User: The target is a DM2 domain-containing protein from a viral metagenome: MSTAQSDTSSNATESVMAQYEEQFANLNKTLVGFRSQITALQQQLRTIEKSVRKEMNSLKKQADKSKNRGNRKPSGFATPSKISPELCEFMGKHEGAEVARTEVTKFVIAYIKENGLAESKSIKPDSKLKALLGTKEEDQVTYFNIQRFMNQHFLNSKKKSKKKSNETEVEASA

The starting design is a 63-residue minibinder: SPSEYEMIMRRYRQIMRRYRQIMRQIEELLERLKKAGPEEALELIAEARELARELEELVEQVQ

In silico complex, binder last:
Amino acid sequence: MSTAQSDTSSNATESVMAQYEEQFANLNKTLVGFRSQITALQQQLRTIEKSVRKEMNSLKKQADKSKNRGNRKPSGFATPSKISPELCEFMGKHEGAEVARTEVTKFVIAYIKENGLAESKSIKPDSKLKALLGTKEEDQVTYFNIQRFMNQHFLNSKKKSKKKSNETEVEASA
Amino acid sequence: SPSEYEMIMRRYRQIMRRYRQIMRQIEELLERLKKAGPEEALELIAEARELARELEELVEQVQ
Repeated sequence: MSTAQSDTSSNATESVMAQYEEQFANLNKTLVGFRSQITALQQQLRTIEKSVRKEMNSLKKQADKSKNRGNRKPSGFATPSKISPELCEFMGKHEGAEVARTEVTKFVIAYIKENGLAESKSIKPDSKLKALLGTKEEDQVTYFNIQRFMNQHFLNSKKKSKKKSNETEVEASA
Repeated sequence: SPSEYEMIMRRYRQIMRRYRQIMRQIEELLERLKKAGPEEALELIAEARELARELEELVEQVQ
């Protein structure tokens, strides 16, 4: 009698405590999952913050270049420089416009695509583009060398002089 | 003991409710972030990071 009552009471208590221990283990597992989620979230937020700050710094540098342009010389491919009257007319810009080399390149590439002037790896200029580039029929124009034909249209004599000397021959080695 | 169990489970449920509440706040900030300019984006990110620190503190209360 006492043995059966003791065993029954003891077994019921052990079963309840085993259920509590399992539920506590599940709680801890869930909390570990929360820590992993929070860590991933914090890393993602840091990455986004760095990207936004990087973009803000880039925009600030571009704004500073624009302010300084009234007081100093242009630099780099993204810095606007004066372009020839012929290039202004080609792009639909007013005479005396200042345009970055990268913007000119984008415009010319768009013109080539819109007018179907590209043939595989080469470009067959139409009469308008040929007049702009100053090319002859024996000149081979590609996406790799077209910028050299455009250099004459950038009126910064310091950069024009330097670039003209060094770059006319390299395209033959491709 | 059953009394200890109930107390721990109540604390767990409180933590879960607060966790979900803070996560909803972060999700709202991230939706606003999709439309924000760079300066507003930094403010929204700073708010979201502060809420994420609150989540971290919340989880550590159980440890």

Where is the site?

Advisor: It is a helical stretch of the target from Met17 to Met56, mixing hydrophobic and polar side chains. The starting binder has two helices and no reliable placement there. Every structure and outcome here is a model's prediction, not an experimental result.

User: Is the binder mutation A41I tolerated without loss of predicted affinity?

Advisor: No, predicted affinity drops. The mutation adds bulk to helix 2, but neither design docks convincingly, so contacts cannot explain the loss. The start remains the baseline, the best design so far.

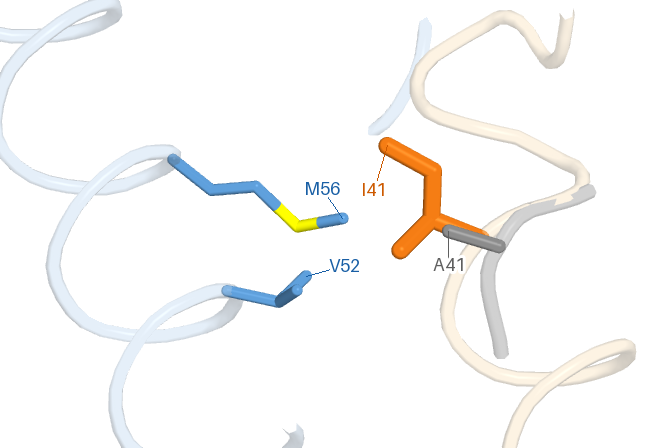
A41I is shown near target Val52 and Met56, with the old side chain gray, the new one orange and target residues blue. Only one of the repeated predictions is pictured each time, with dashes for its possible hydrogen bonds; the text goes by what most predictions agree on, which may be fewer bonds.

User: Tell me whether A41P+L42M+A52L+V59P gains or loses predicted affinity.

Advisor: It loses predicted affinity. Two prolines may disrupt helix 2, though there is no dependable pose to check this against.

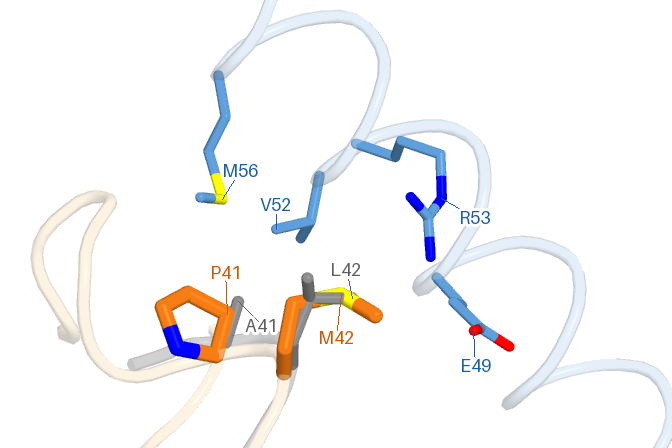
L42M and A41P are shown with target Glu49, Val52, Arg53 and Met56.

User: How does I8L+L55E compare with the baseline?

Advisor: It matches it closely in predicted affinity and is not kept. Reshaping a hydrophobic side chain on helix 1 and adding a charge to helix 2 leave the placement unresolved.

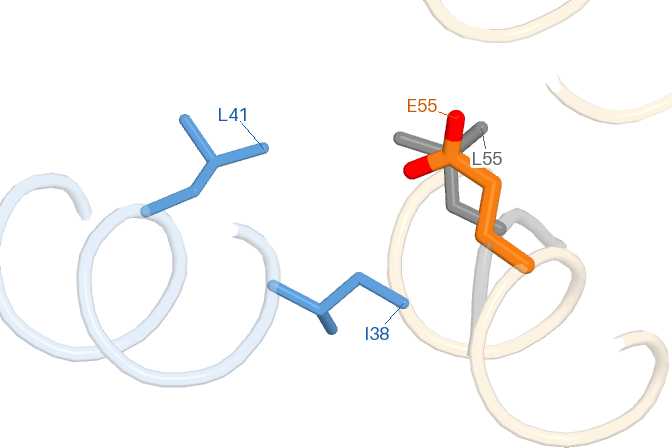
L55E is shown with target Ile38 and Leu41.

User: Is L30V+L42N expected to bind more tightly?

Advisor: No, it is expected to bind less tightly. Both mutations remove hydrophobic surface, but no trustworthy contacts reveal a cause.

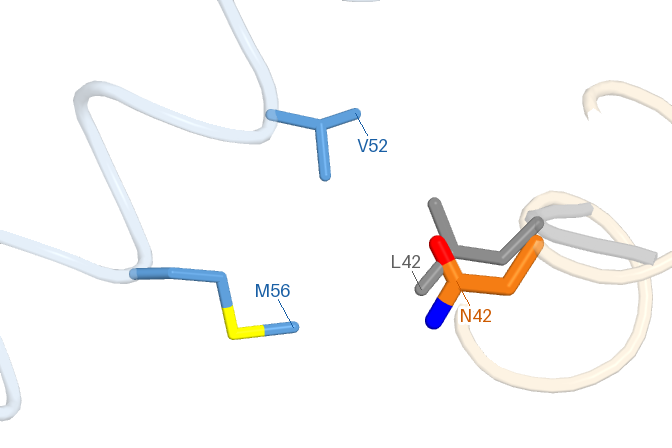
L42N is shown with target Val52 and Met56.

User: Is Y5W+L55R tolerated?

Advisor: No, modelled affinity is lost. With a larger ring on helix 1 and a new positive charge on helix 2, docking stays uncertain and the loss unexplained.

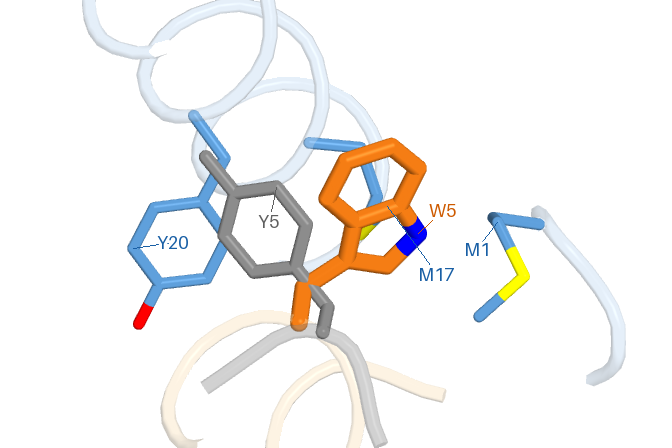
Y5W is shown with target Met1, Met17 and Tyr20.

User: Does M16I+E39Y gain or lose predicted affinity?

Advisor: It gains predicted affinity and becomes the baseline. The binder now has a credible pose, with its Ile16 on helix 1 nestled against target Leu27, Thr30, Leu31 and Phe34. Its Tyr39 on helix 2 makes no lasting contact. Branched isoleucine plausibly suits this hydrophobic patch, though neither mutation is tested alone.

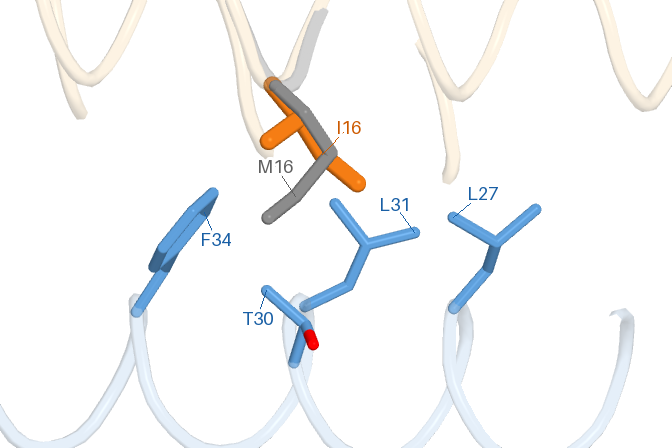
M16I is shown with target Leu27, Thr30, Leu31 and Phe34.

User: How does Y19N+E43Q compare with that baseline?

Advisor: It falls short in predicted affinity, and the pose becomes uncertain. Binder Tyr19 lies against target Phe34 and Ile38 and hydrogen-bonds to Gln37 and the Phe34 backbone. Asparagine is probably too short to do both jobs. Binder Glu43 has no regular target partner, making it the less likely cause.

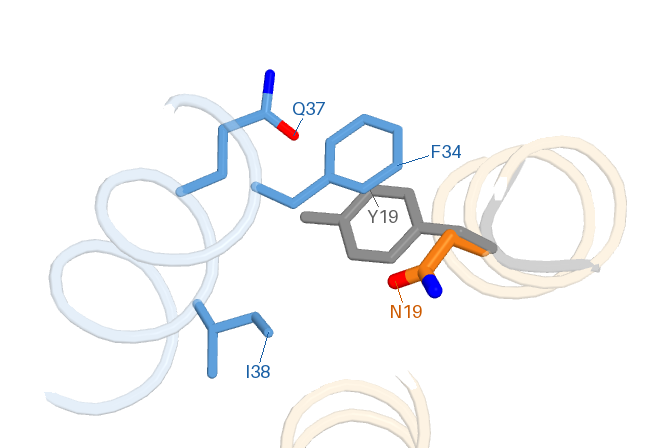
Y19N is shown with target Phe34, Gln37 and Ile38.

User: Is Y5W+E6Y+Y12V+V62Y predicted to bind more tightly?

Advisor: No, predicted binding is just as tight, so the baseline stays. Binder Trp5 extends its contacts from target Tyr20 to Met17, Glu21 and Phe24, while the smaller binder Val12 loses target Phe24. These effects may cancel. Binder Tyr6 finds no steady partner, and position 62 still meets target Leu31.

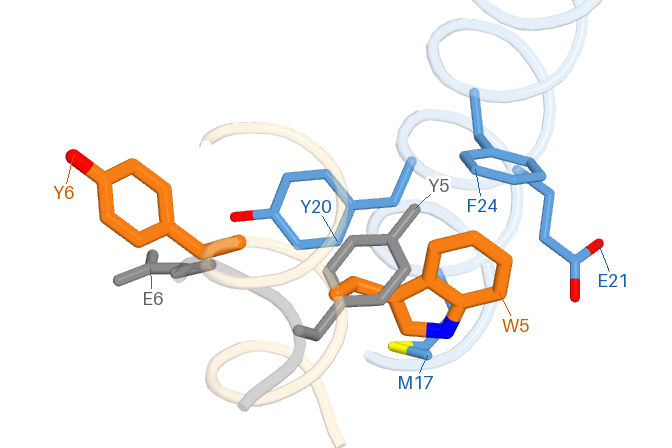
Y5W and E6Y are shown with target Met17, Tyr20, Glu21 and Phe24.

User: Is P38G tolerated?

Advisor: Yes, and predicted affinity even improves, so it is kept. In the binder's loop, proline rests on target Met56, whereas glycine only grazes Val52 and Met56. Binder Tyr19 and Met23, however, gain packing against target Gln37. A more flexible loop may let the helices settle better.

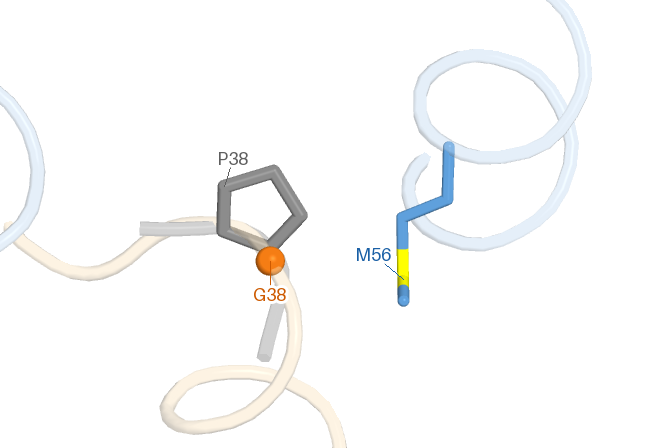
P38G is shown with target Met56.

User: Tell me whether R13M+E56L gains or loses predicted affinity.

Advisor: Neither; predicted affinity is about the same, and the baseline stands. Binder Met13 loosens contact with target Leu27, and binder Leu56 gives up glutamate's hydrogen bond to target Gln42. Binder Ile16 loses target Leu31, but binder Met9 gains target Phe24, perhaps compensating.

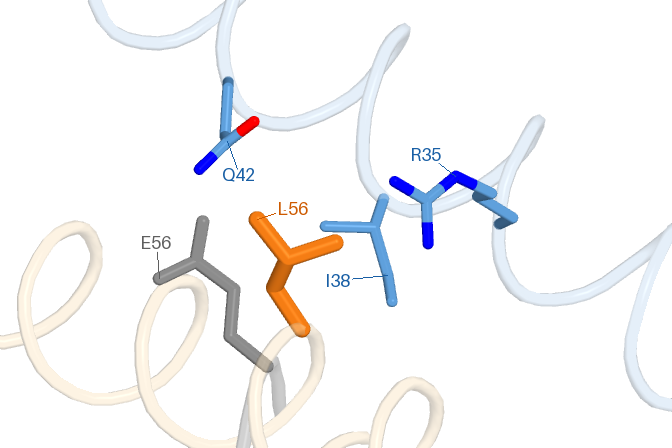
E56L is shown with target Arg35, Ile38 and Gln42.

User: How does I15V+E60D compare with the baseline?

Advisor: It outperforms it in predicted affinity and replaces it. Binder Glu60 has no stable partner, whereas Asp60 forms a salt bridge with target Arg35, suggesting that the shorter acid positions its charge better. Binder position 15 only brushes target Leu31 either way, and binder Tyr5 and Met9 gain target Phe24. The credit belongs to the pair.

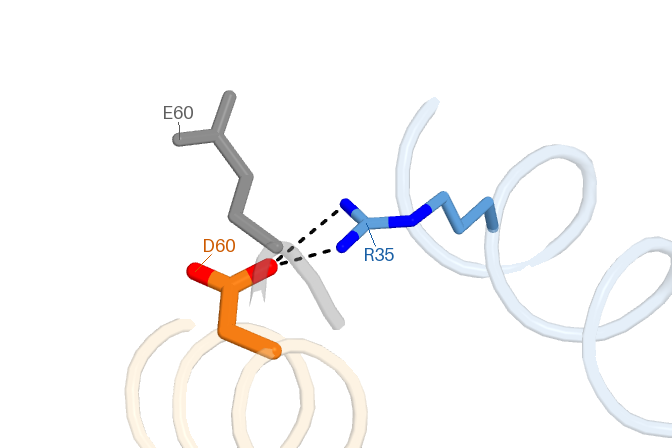
E60D is shown with target Arg35.

User: Is Y5M+R13F+L33V+D60N expected to bind more tightly?

Advisor: No, it is expected to bind about as tightly, and is not adopted. Binder Asn60 turns the salt bridge into a hydrogen bond, Phe13 loses a hydrogen bond to target Gln23, Val33 scarcely reaches target Ile48, and Met5 loses target Glu21. These thinner contacts do not explain the even outcome.

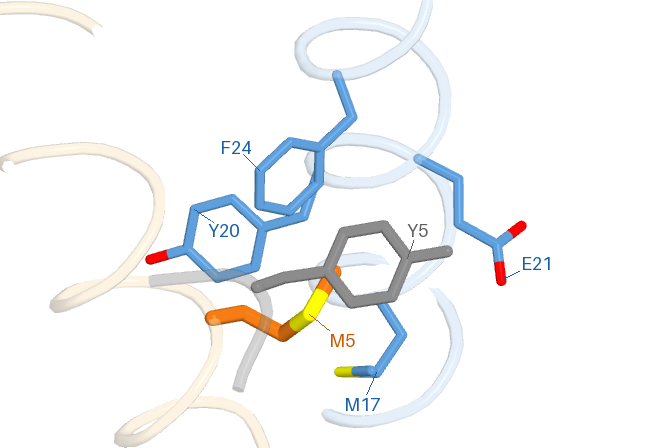
Y5M is shown with target Met17, Tyr20, Glu21 and Phe24.

User: Is R13T+L42Y tolerated?

Advisor: No, computed affinity falls. Binder Thr13 loses the hydrogen bond to target Gln23 and most contact with Leu27. Binder Tyr42 keeps target Val52 and Met56 but loses Arg53. Other mutants replace binder Arg13 without a net cost, so threonine's shortness or tyrosine's bulk may be responsible.

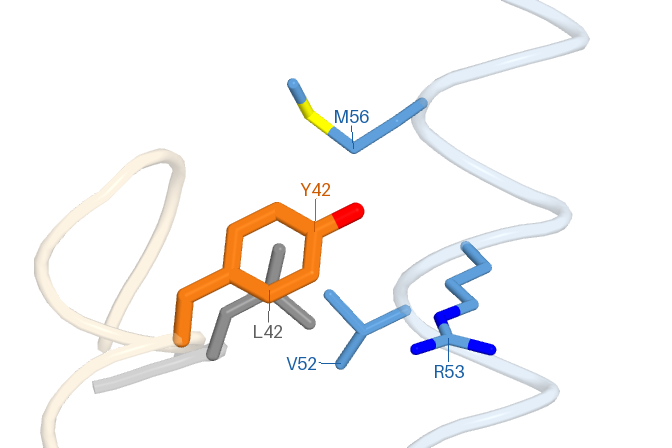
L42Y is shown with target Val52, Arg53 and Met56.

User: Does Y5M+Y12R+A52V+L55Q gain or lose predicted affinity?

Advisor: It gains predicted affinity, and all four mutations carry forward. Binder Arg12 keeps tyrosine's contacts with target Phe24 and Leu31, loses Leu27 and adds a hydrogen bond to Asn28. Binder Val52 sits against target Leu41 and Gln42, which alanine only skims. Binder Gln55 retains target Ile38, while Met5 keeps only target Tyr20. The new hydrogen bond and fuller packing may help, but neither is isolated.

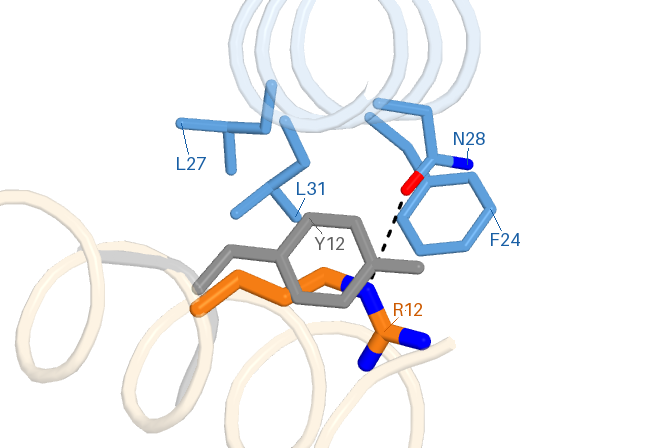
Y12R is shown with target Phe24, Leu27, Asn28 and Leu31.

User: How does R13E+Y19D compare with this baseline?

Advisor: It falls short in modelled affinity. Binder Asp19 still touches target Phe34 but loses Gln37, Ile38 and both hydrogen bonds. Binder Glu13 and Arg12 lose their hydrogen bonds too, and binder Val59 leaves target Phe34 and Arg35. Again, a short polar residue seems a poor substitute for Tyr19 on the binder.

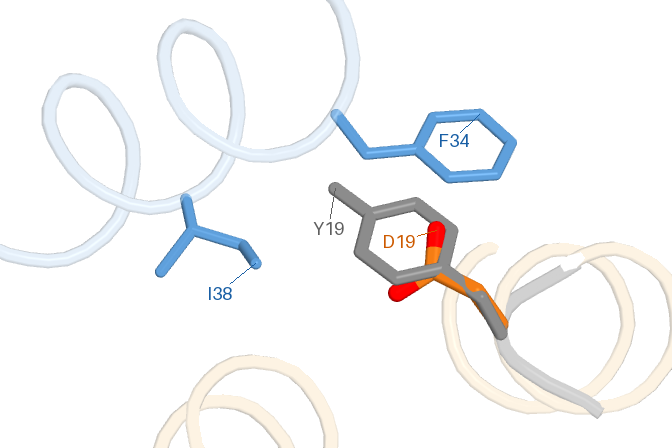
Y19D is shown with target Phe34 and Ile38.

User: Is A48I predicted to bind more tightly?

Advisor: No, just as tightly in the prediction, so alanine stays. Either side chain on helix 2 meets target Leu45. The extra bulk finds no new partner, while binder Arg49 loses target Leu45 and binder Glu56 loses its hydrogen bond to target Gln42.

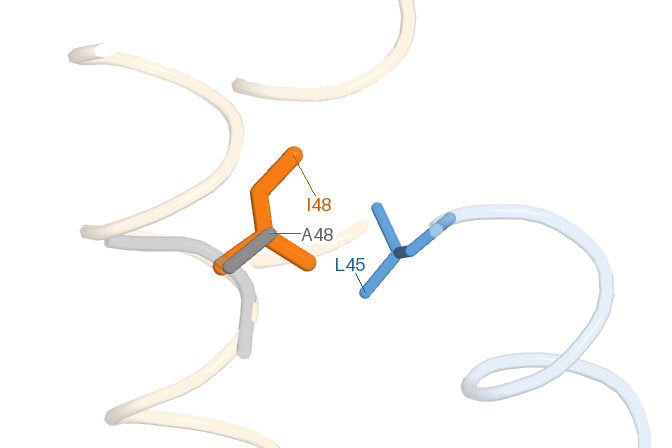
A48I is shown with target Leu45.

User: Is M23I+L30V+Y39K+Q63R tolerated?

Advisor: No, predicted affinity falls sharply, and the mutant cannot be placed reliably. In the baseline, binder Met23 lies against target Gln37 and Leu41, and binder Tyr39 against target Met56; binder Leu30 and Gln63 make only glancing contacts. Branching at 23 or charge at 39 could spoil the packing, but the four effects cannot be separated.

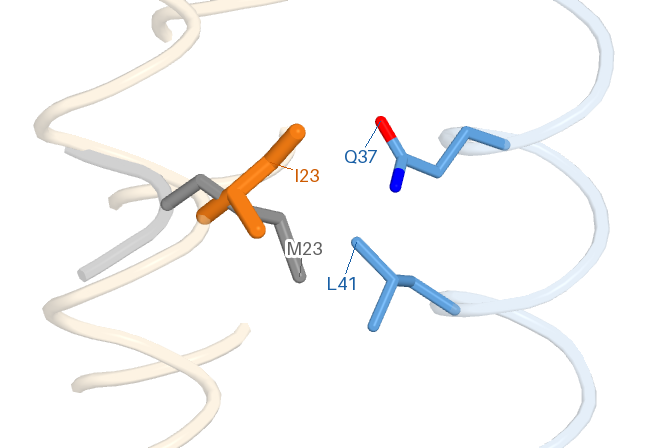
M23I is shown with target Gln37 and Leu41.

User: Tell me whether K35R gains or loses predicted affinity.

Advisor: Neither; predicted affinity is essentially unchanged, and lysine stays. The swap preserves a positive charge at the end of helix 1, where neither side chain consistently reaches the target.

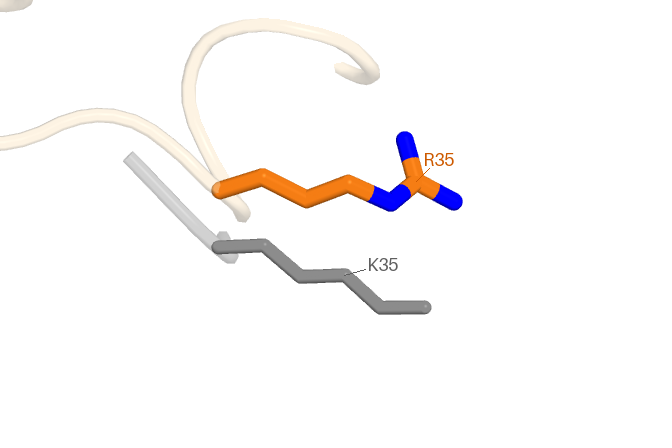
K35R is shown with no target residue near enough to draw.

User: How does I8A+Q14Y compare with the baseline?

Advisor: It matches it closely in predicted affinity and is not kept. Binder Ala8 still meets target Phe24, position 14 stays off the interface, and binder Arg12 gains target Leu27. A large side chain at 8 appears dispensable.

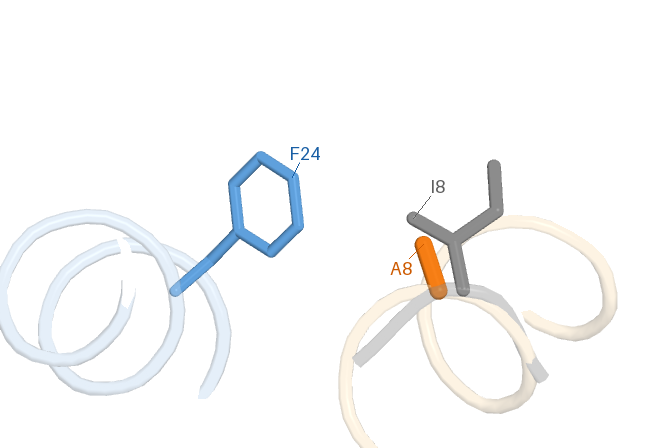
I8A is shown with target Phe24.

User: Which design is best overall?

Advisor: It carries Y5M+Y12R+I15V+M16I+P38G+E39Y+A52V+L55Q+E60D, has a confidently modelled interface and is predicted to bind far better than the start: SPSEMEMIMRRRRQVIRRYRQIMRQIEELLERLKKAGGYEALELIAEARELVREQEELVDQVQ

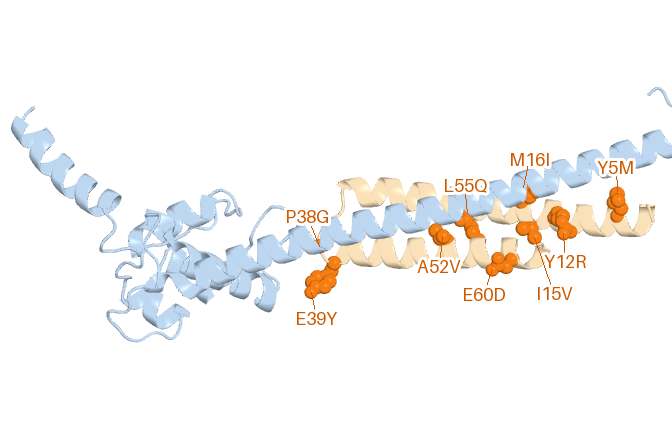
The final complex is shown with the target pale blue, the binder pale orange and side chains that differ from the start as orange spheres.

User: What does this target want from a binder?

Advisor: The predictions favor two helices covering the target's long hydrophobic stripe. On helix 1, binder Met9 and Ile16 cover the target from Tyr20 to Phe34, Tyr19 combines ring packing with hydrogen bonds around target Phe34 and Gln37, and Met23 reaches target Leu41. On helix 2, the binder's aliphatic Leu42, Ile45, Val52 and Val59 follow the target from Met56 back to Phe34.

They also favor glycine at binder loop position 38 and polar partners beside the stripe: binder Arg12 for target Asn28, Arg49 for target Glu49, and Asp60 for target Arg35. Binder positions 5, 8 and 48 appear more forgiving.

They argue against short polar residues at binder position 19, isoleucine at 41, replacing Leu42, prolines in helix 2 and, most strongly, M23I+L30V+Y39K+Q63R. Of these, only A41I is tested alone, so the other warnings about single positions are inferences from combined mutations.